Editing a minibinder against Sandaracinus amylolyticus chorismate mutase

The binder covers a mostly helical surface of this chorismate mutase, where a loop and neighbouring helices mix hydrophobic side chains with acidic ones. The binder has 94 residues and meets this surface with three helices.

Target sequence: MSTDSLAELRRRIDEADLALLEALAARRRAVLAIADVKRRHGIAVIQPDRFLALVNDRIATGLSLGLSPAFVQTLFERIHEQAIADQLGVVCSEERASK

Starting binder: RRRRFRRRLRRFLRAFQALIRAFLRAVEDDADVDTIEEKFGDDDGVERFFRFWFRILKRVFYRLKNRRELREFLEKALDNVERRERRGRREFFF

In silico complex, binder last:
Amino acid sequence: MSTDSLAELRRRIDEADLALLEALAARRRAVLAIADVKRRHGIAVIQPDRFLALVNDRIATGLSLGLSPAFVQTLFERIHEQAIADQLGVVCSEERASK
Amino acid sequence: RRRRFRRRLRRFLRAFQALIRAFLRAVEDDADVDTIEEKFGDDDGVERFFRFWFRILKRVFYRLKNRRELREFLEKALDNVERRERRGRREFFF
């Protein structure tokens, strides 16, 4: 077909969104595992040098995929903010008890 | 080629240290942190990363009610950055 129907294009978006959510869920599981390591070894949750390097790498990767640097930066800032919140639930006894 | 990145990294880490120390002072003084915001200049993306970490640290500060755990959390972040800065300086010689 030279043109896809609106319904078919919407289905492709739905499929991409599911893949994105599945990737985010897998990422969260890894974050929780690393937070447990941090808790056991007294490693800092906040590592701004590592985050800076990660964001710059993701911006470069995103650019090669046709994604704008500003979008990728904002995306990974929000993702990291959530990752820190998730790690608090593992490394801090107050947060663990409330669950 | 990566020298500009290393200079920016050092500036980020020094700004972050100042921010963490301000938060630790607020813990010790039983003060809020709303007045610490946006006193630094806008240069080479340093302000963007500073504002990001300021927002993160504010959320942690008001979320963790246990003063001891909050202090330990902040102290670990400061220790990590101080170790990283010292390592970066040594890498210039090798």

All structures and changes in binding here come from prediction, not measurement. Every edit is in the binder, and each variant is built on and compared with the running best, initially the starting design.

1. F49M with I56V ranks about level with the running best. In helix 2, binder F49 only grazes target L52, while methionine packs against target F51 and L52. The smaller V56 keeps target I84 but loses E81. Gains and losses may cancel, and neither edit is kept.

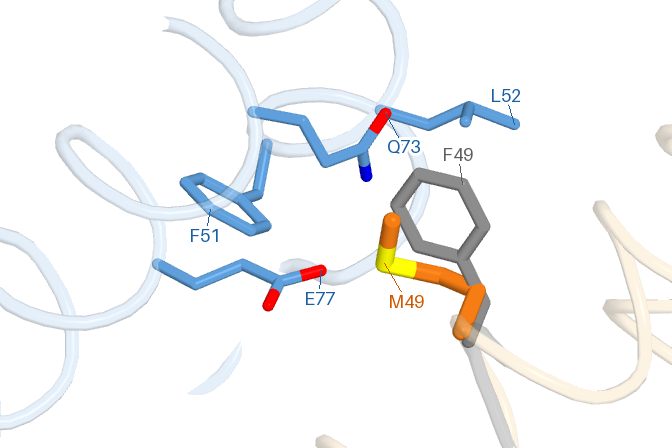
F49M beside target F51, L52, Q73 and E77, with the old side chain gray, the new one orange and target residues blue. Throughout, dashed lines are the polar contacts of just the one model drawn; the discussion ignores those that don't recur across predictions.

2. R48N, E69L and R84N together rank far lower. Both arginines give up salt bridges, R48 with target E77 and R84 with target D49, although N84 still hydrogen-bonds there. Leucine cannot make E69's hydrogen bonds to target S93 and E94. Losing polar anchors across the interface probably explains the drop.

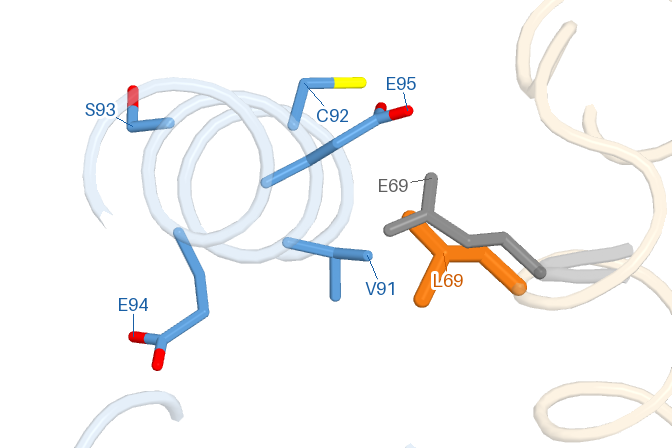
E69L beside target C92, S93, E94 and E95.

3. With F52H, K76R and A77V, predicted binding is much weaker. H52 gains a hydrogen bond to target H80, R76 loses target G42, and V77 touches target I46 as alanine does. Binder R63 and K65 also lose polar links to target E95 and E94, but no single culprit stands out.

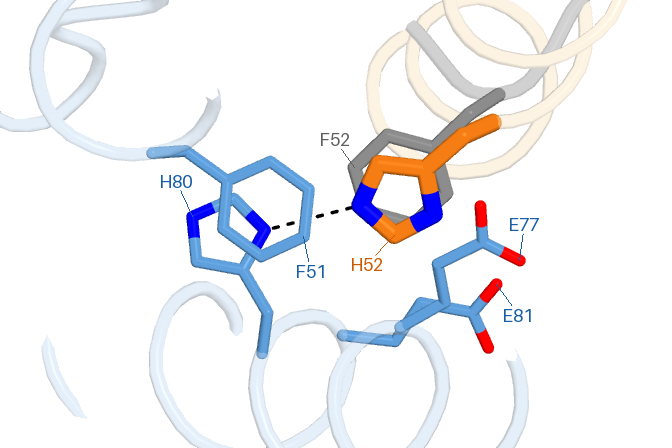
F52H beside target F51, E77, H80 and E81.

4. F52H, R63K and N80Y are predicted to be harmless overall. H52 again hydrogen-bonds to target H80. In helix 3, Y80 trades asparagine's contact with target A44 for Q47, P48 and a hydrogen bond to D49. K63 keeps the salt bridge to target E95 but loses L88, perhaps offsetting those gains. The running best stays.

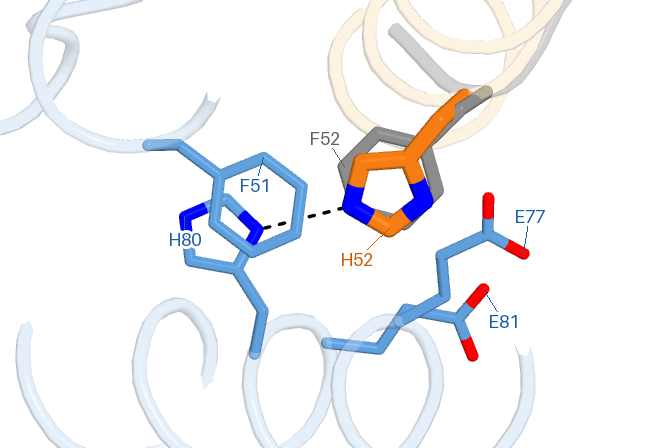
F52H among target F51, E77, H80 and E81.

5. The variant with I56D, R63L and V81Q is far inferior by the score. It has no reliable pose, so explanations are tentative. Aspartate would put a negative charge where I56 meets target I84 and acidic E81. Leucine cannot form R63's salt bridge, and glutamine makes the contact with target P48 more polar.

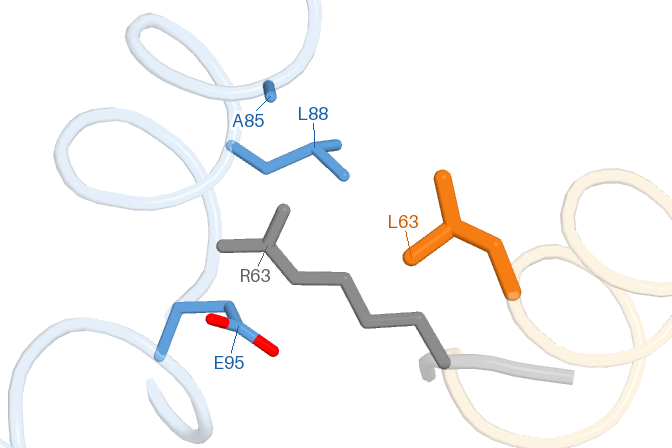
R63L laid onto the earlier design's pose, near target A85, L88 and E95.

6. F5L, R59H and K65E rank lower. L5 loses a faint contact with target N56, and H59 loses arginine's salt bridge to target E81. E65 retains the backbone hydrogen bond to target E94 but brings like charges together. The electrostatic changes are plausible causes.

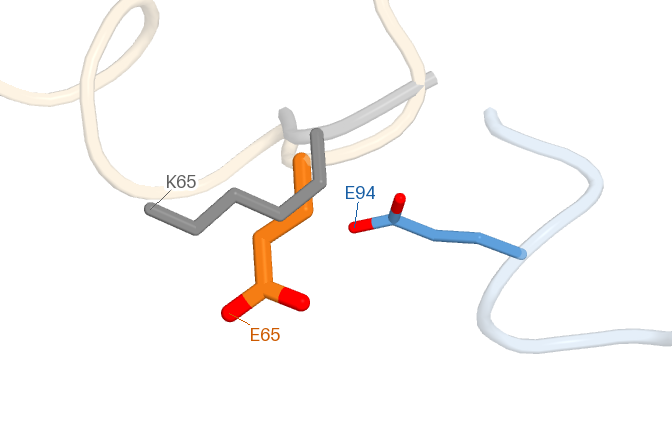
K65E beside target E94.

7. L64Y plus F73L is predicted to be harmful. In the binder's loop, tyrosine leaves target C92 for L88 and E94, and neighbouring K65 and N66 lose their backbone hydrogen bonds to target E94. L73 retains target I46 and L88 but misses V45. A disturbed loop and thinner packing could both contribute.

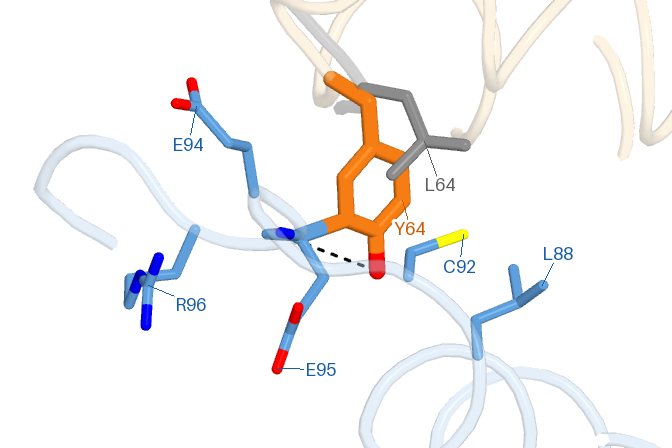
L64Y beside target L88, C92, E94 and E95.

8. F5H and L9V leave predicted binding essentially unchanged. In helix 1, F5 only brushes target N56, and L9 target D49 and L52. Neither replacement makes a lasting contact, so there seems little to lose here in this design. Neither is carried forward.

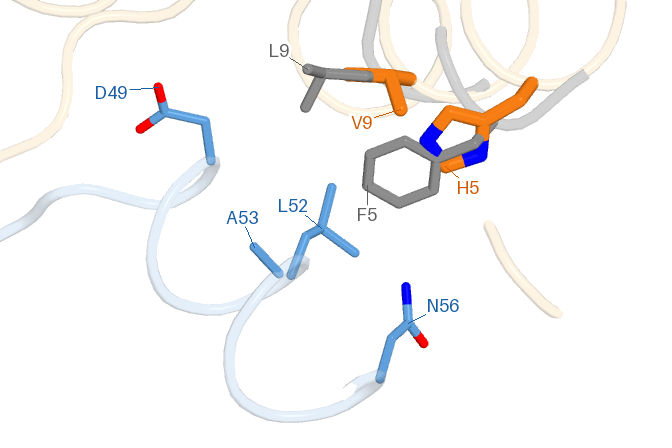
L9V and F5H near target D49, L52, A53 and N56.

9. L13Y, F16Y and E69Y rank much lower, and the complex cannot be placed with confidence. L13 and F16 normally lie against target D49, I46 and P48, where tyrosine's added bulk or hydroxyl may fit poorly. Y69 also replaces the glutamate that hydrogen-bonds to target S93 and E94.

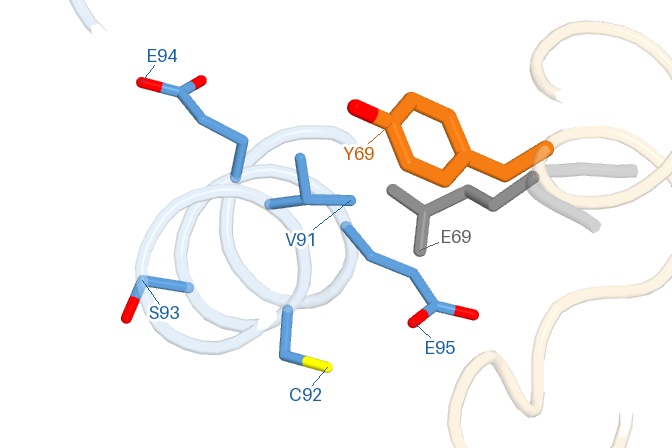
E69Y near target C92, S93, E94 and E95.

10. Predicted binding is far weaker with F49I and K65P. I49 loses a marginal contact with target L52, and P65 loses the backbone hydrogen bond to target E94. Proline restricts the backbone and may distort the loop, though its effect cannot be separated from isoleucine's.

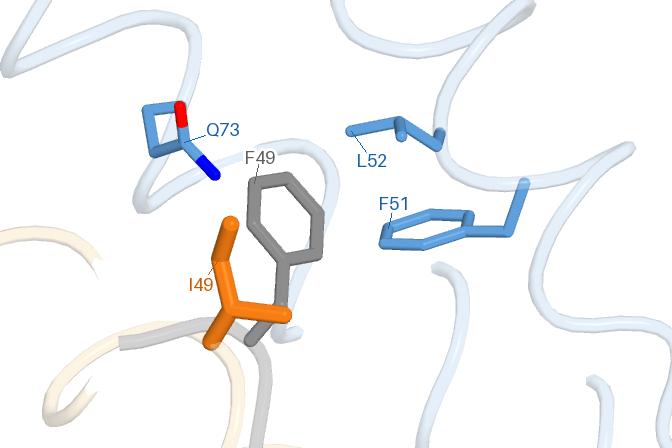
F49I near target F51, L52 and Q73.

11. R63Q with N80M is predicted to be very harmful. Glutamine gives up the salt bridge to target E95 and only skims L88. M80 adds target Q47 to its A44 contact, while binder K76 loses target G42. Losing the long, charged side chain at 63 may outweigh the added packing.

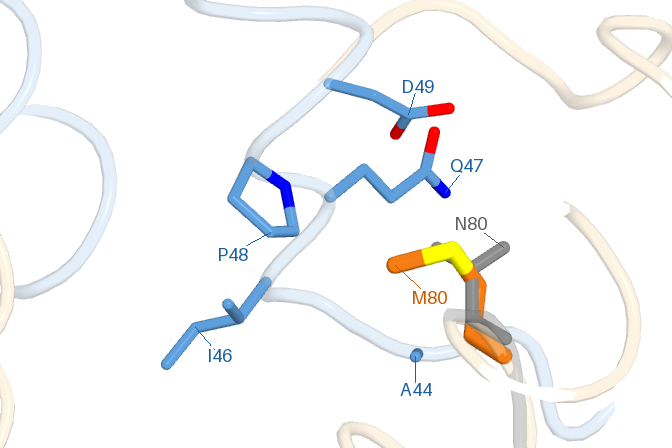
N80M beside target A44, Q47, P48 and D49.

12. F52H, W53F and N80Y rank higher, and all are carried into the new running best. H52 hydrogen-bonds to target H80, while Y80 spans target A44, Q47, P48 and D49, hydrogen-bonding to the last. F53 keeps tryptophan's contacts with target I46, P48, F51 and H80 but loses I84. Variant 4 shares F52H and N80Y, so the difference presumably lies in the smaller ring at 53, in retaining R63, or both.

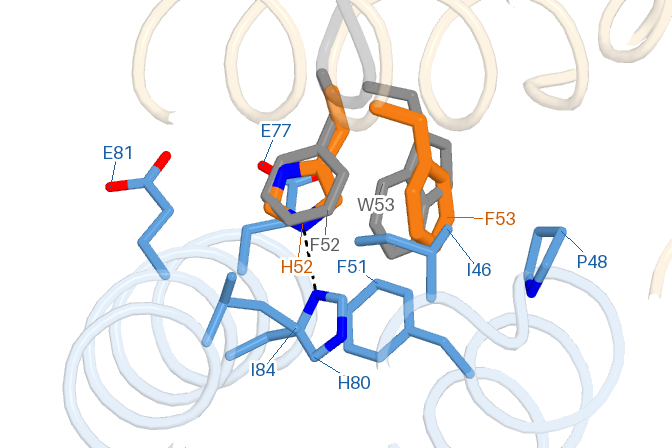
W53F and F52H among target I46, P48, F51, E77, H80 and I84.

13. F12L, H52Q and F73A rank far lower. The pose shifts: L12 meets target L52 instead of P48, and Q52 leaves the site around target H80 for Q73. A73 retains only target L88, losing V45 and I46. These three rings may help hold the binder in register.

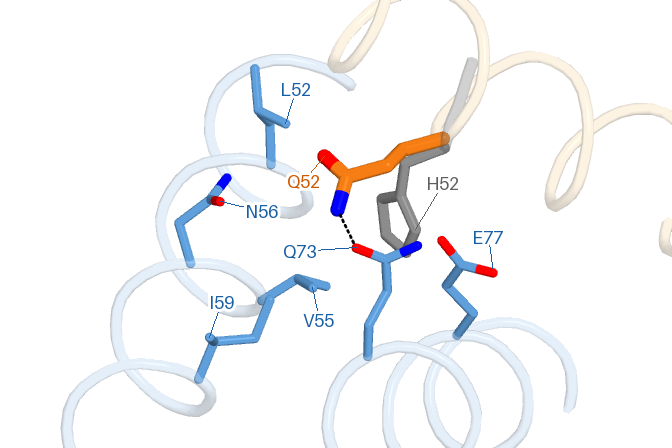
H52Q near target L52, V55, Q73 and E77, with the old binder laid onto the new pose.

14. F49S with A77V is superior by the score, and both edits join the running best. Serine keeps target L52 but gives up F51 and V55, while V77 stays on target I46. Binder F5 now packs against target A53 and N56, and L9 against L52, though F16 loses target I46. Removing the bulky ring may let helix 1 settle closer, but neither edit is tested alone.

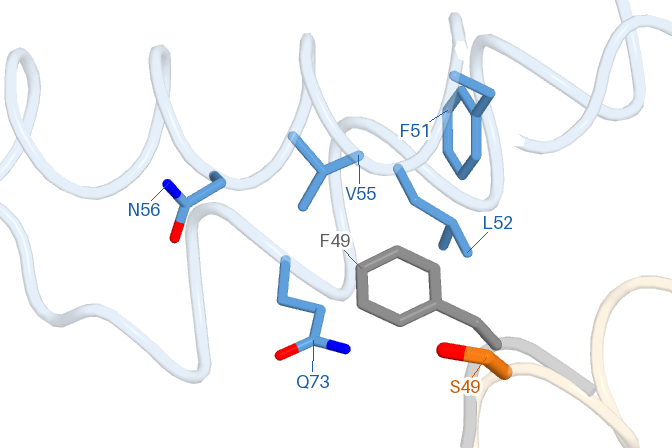
F49S beside target F51, L52, V55 and N56.

15. R59Q, L64N and V81M make predicted binding much weaker. Q59 loses the salt bridge to target E81, and polar N64 leaves target C92, while M81 still meets target P48. As in variant 6, the result suggests that R59 is useful despite the like charge of nearby target R78.

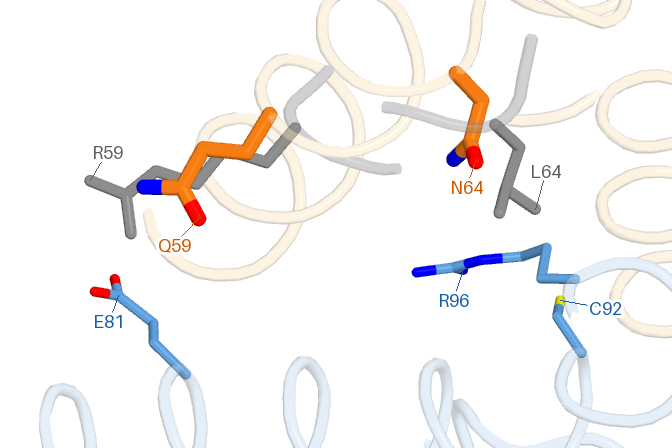
L64N and R59Q near target E81, C92 and R96.

16. F12P, F16K and R48W are far inferior by the score, with no dependable pose. Proline could break helix 1, and lysine puts a charge where F16 covers target P48. Tryptophan cannot reproduce R48's salt bridge to target E77, and may also forfeit its hydrogen bond to T74.

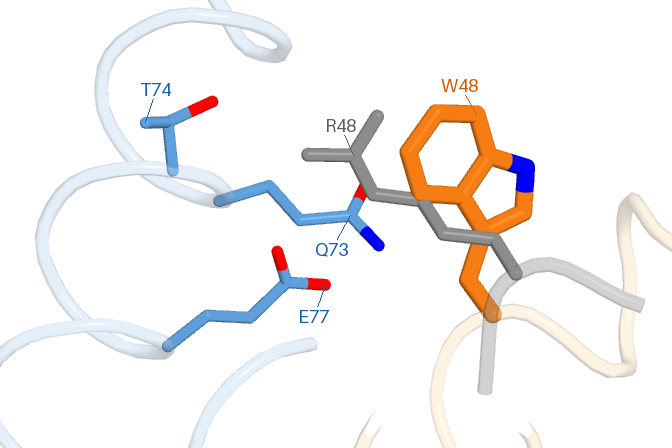
R48W laid onto the earlier design's pose, near target Q73, T74 and E77.

17. L9A, I56F and Y80A rank much lower, again without a trustworthy pose. The alanines remove side chains that cover target L52 and the stretch around P48 and D49. Phenylalanine may be too large where I56 fits against target H80, E81 and I84.

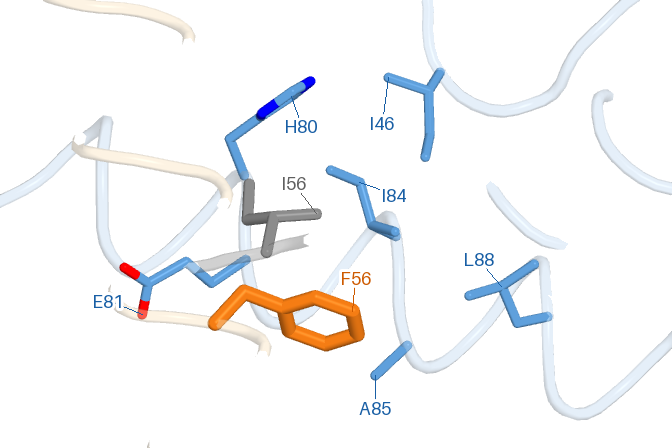
I56F near target H80, E81, I84 and L88.

18. R48L, R55N and V77I are predicted to be harmful. L48 touches target L52 instead of Q73, T74 and E77, and N55 loses the salt bridge to target E81. I77 still packs on target I46, so the lost charge pairs are the likelier cause.

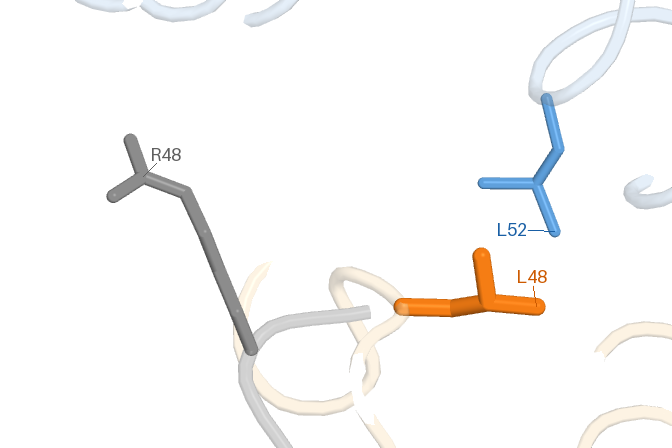
R48L near target L52, with the old binder laid onto the new pose.

19. With F5M and L64A, predicted binding is weaker. M5 loses phenylalanine's contacts with target L52, A53 and N56, and A64 no longer reaches target C92. Binder L9 also leaves target L52. F5 has more to lose here than in variant 8, although L64A may share the blame.

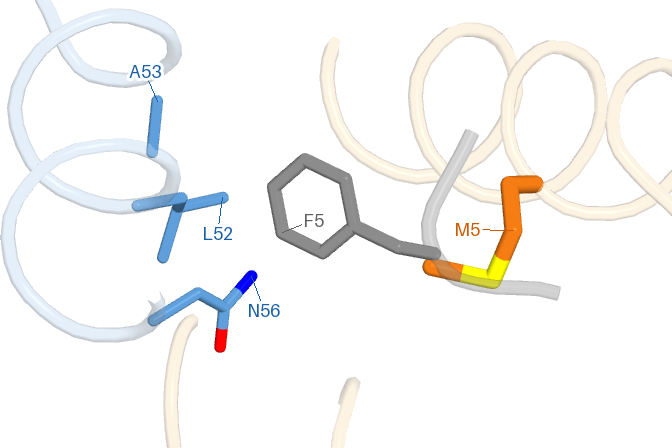
F5M near target L52, A53 and N56.

The overall best is variant 14, carrying F49S, F52H, W53F, A77V and N80Y. It ranks far higher than the starting design and has a confidently predicted interface.

Final binder: RRRRFRRRLRRFLRAFQALIRAFLRAVEDDADVDTIEEKFGDDDGVERSFRHFFRILKRVFYRLKNRRELREFLEKVLDYVERRERRGRREFFF

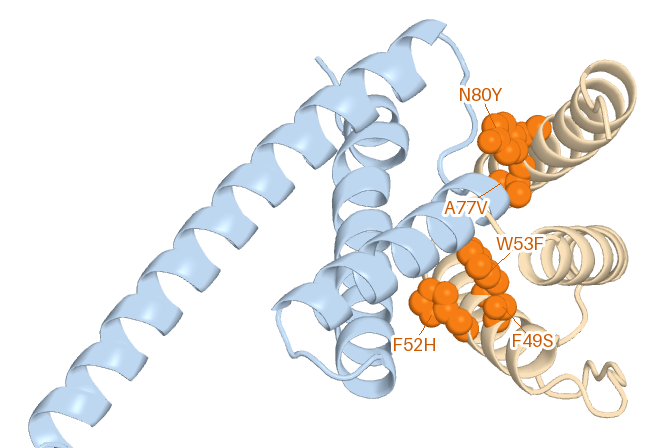
The whole final complex, with the target pale blue, the binder pale orange and side chains that differ from the start as orange spheres.

The predictions favor hydrophobic cover over target V45, I46, P48, F51 and L52, supplied by binder F5, L9, F12, L13, F16, F53, F73, V77 and V81. They also favor medium aliphatic side chains at binder 56, against target I84, and 64, against target C92. A small serine at 49 accompanies fuller packing by helix 1.

At polar sites, the best design uses rings that both pack and hydrogen-bond: H52 to target H80 and Y80 to target D49. Arginines meet the acidic residues, with R48 on target E77, R55 and R59 on E81, and R84 on D49. R63 packs against target L88 and hydrogen-bonds to the backbone of A85.

Since the edits come in groups, individual preferences remain inferences. The predictions argue against neutralizing those arginines, putting charges into hydrophobic contacts, introducing proline in helix 1 or the contacting loop, and cutting F73 or Y80 down to alanine.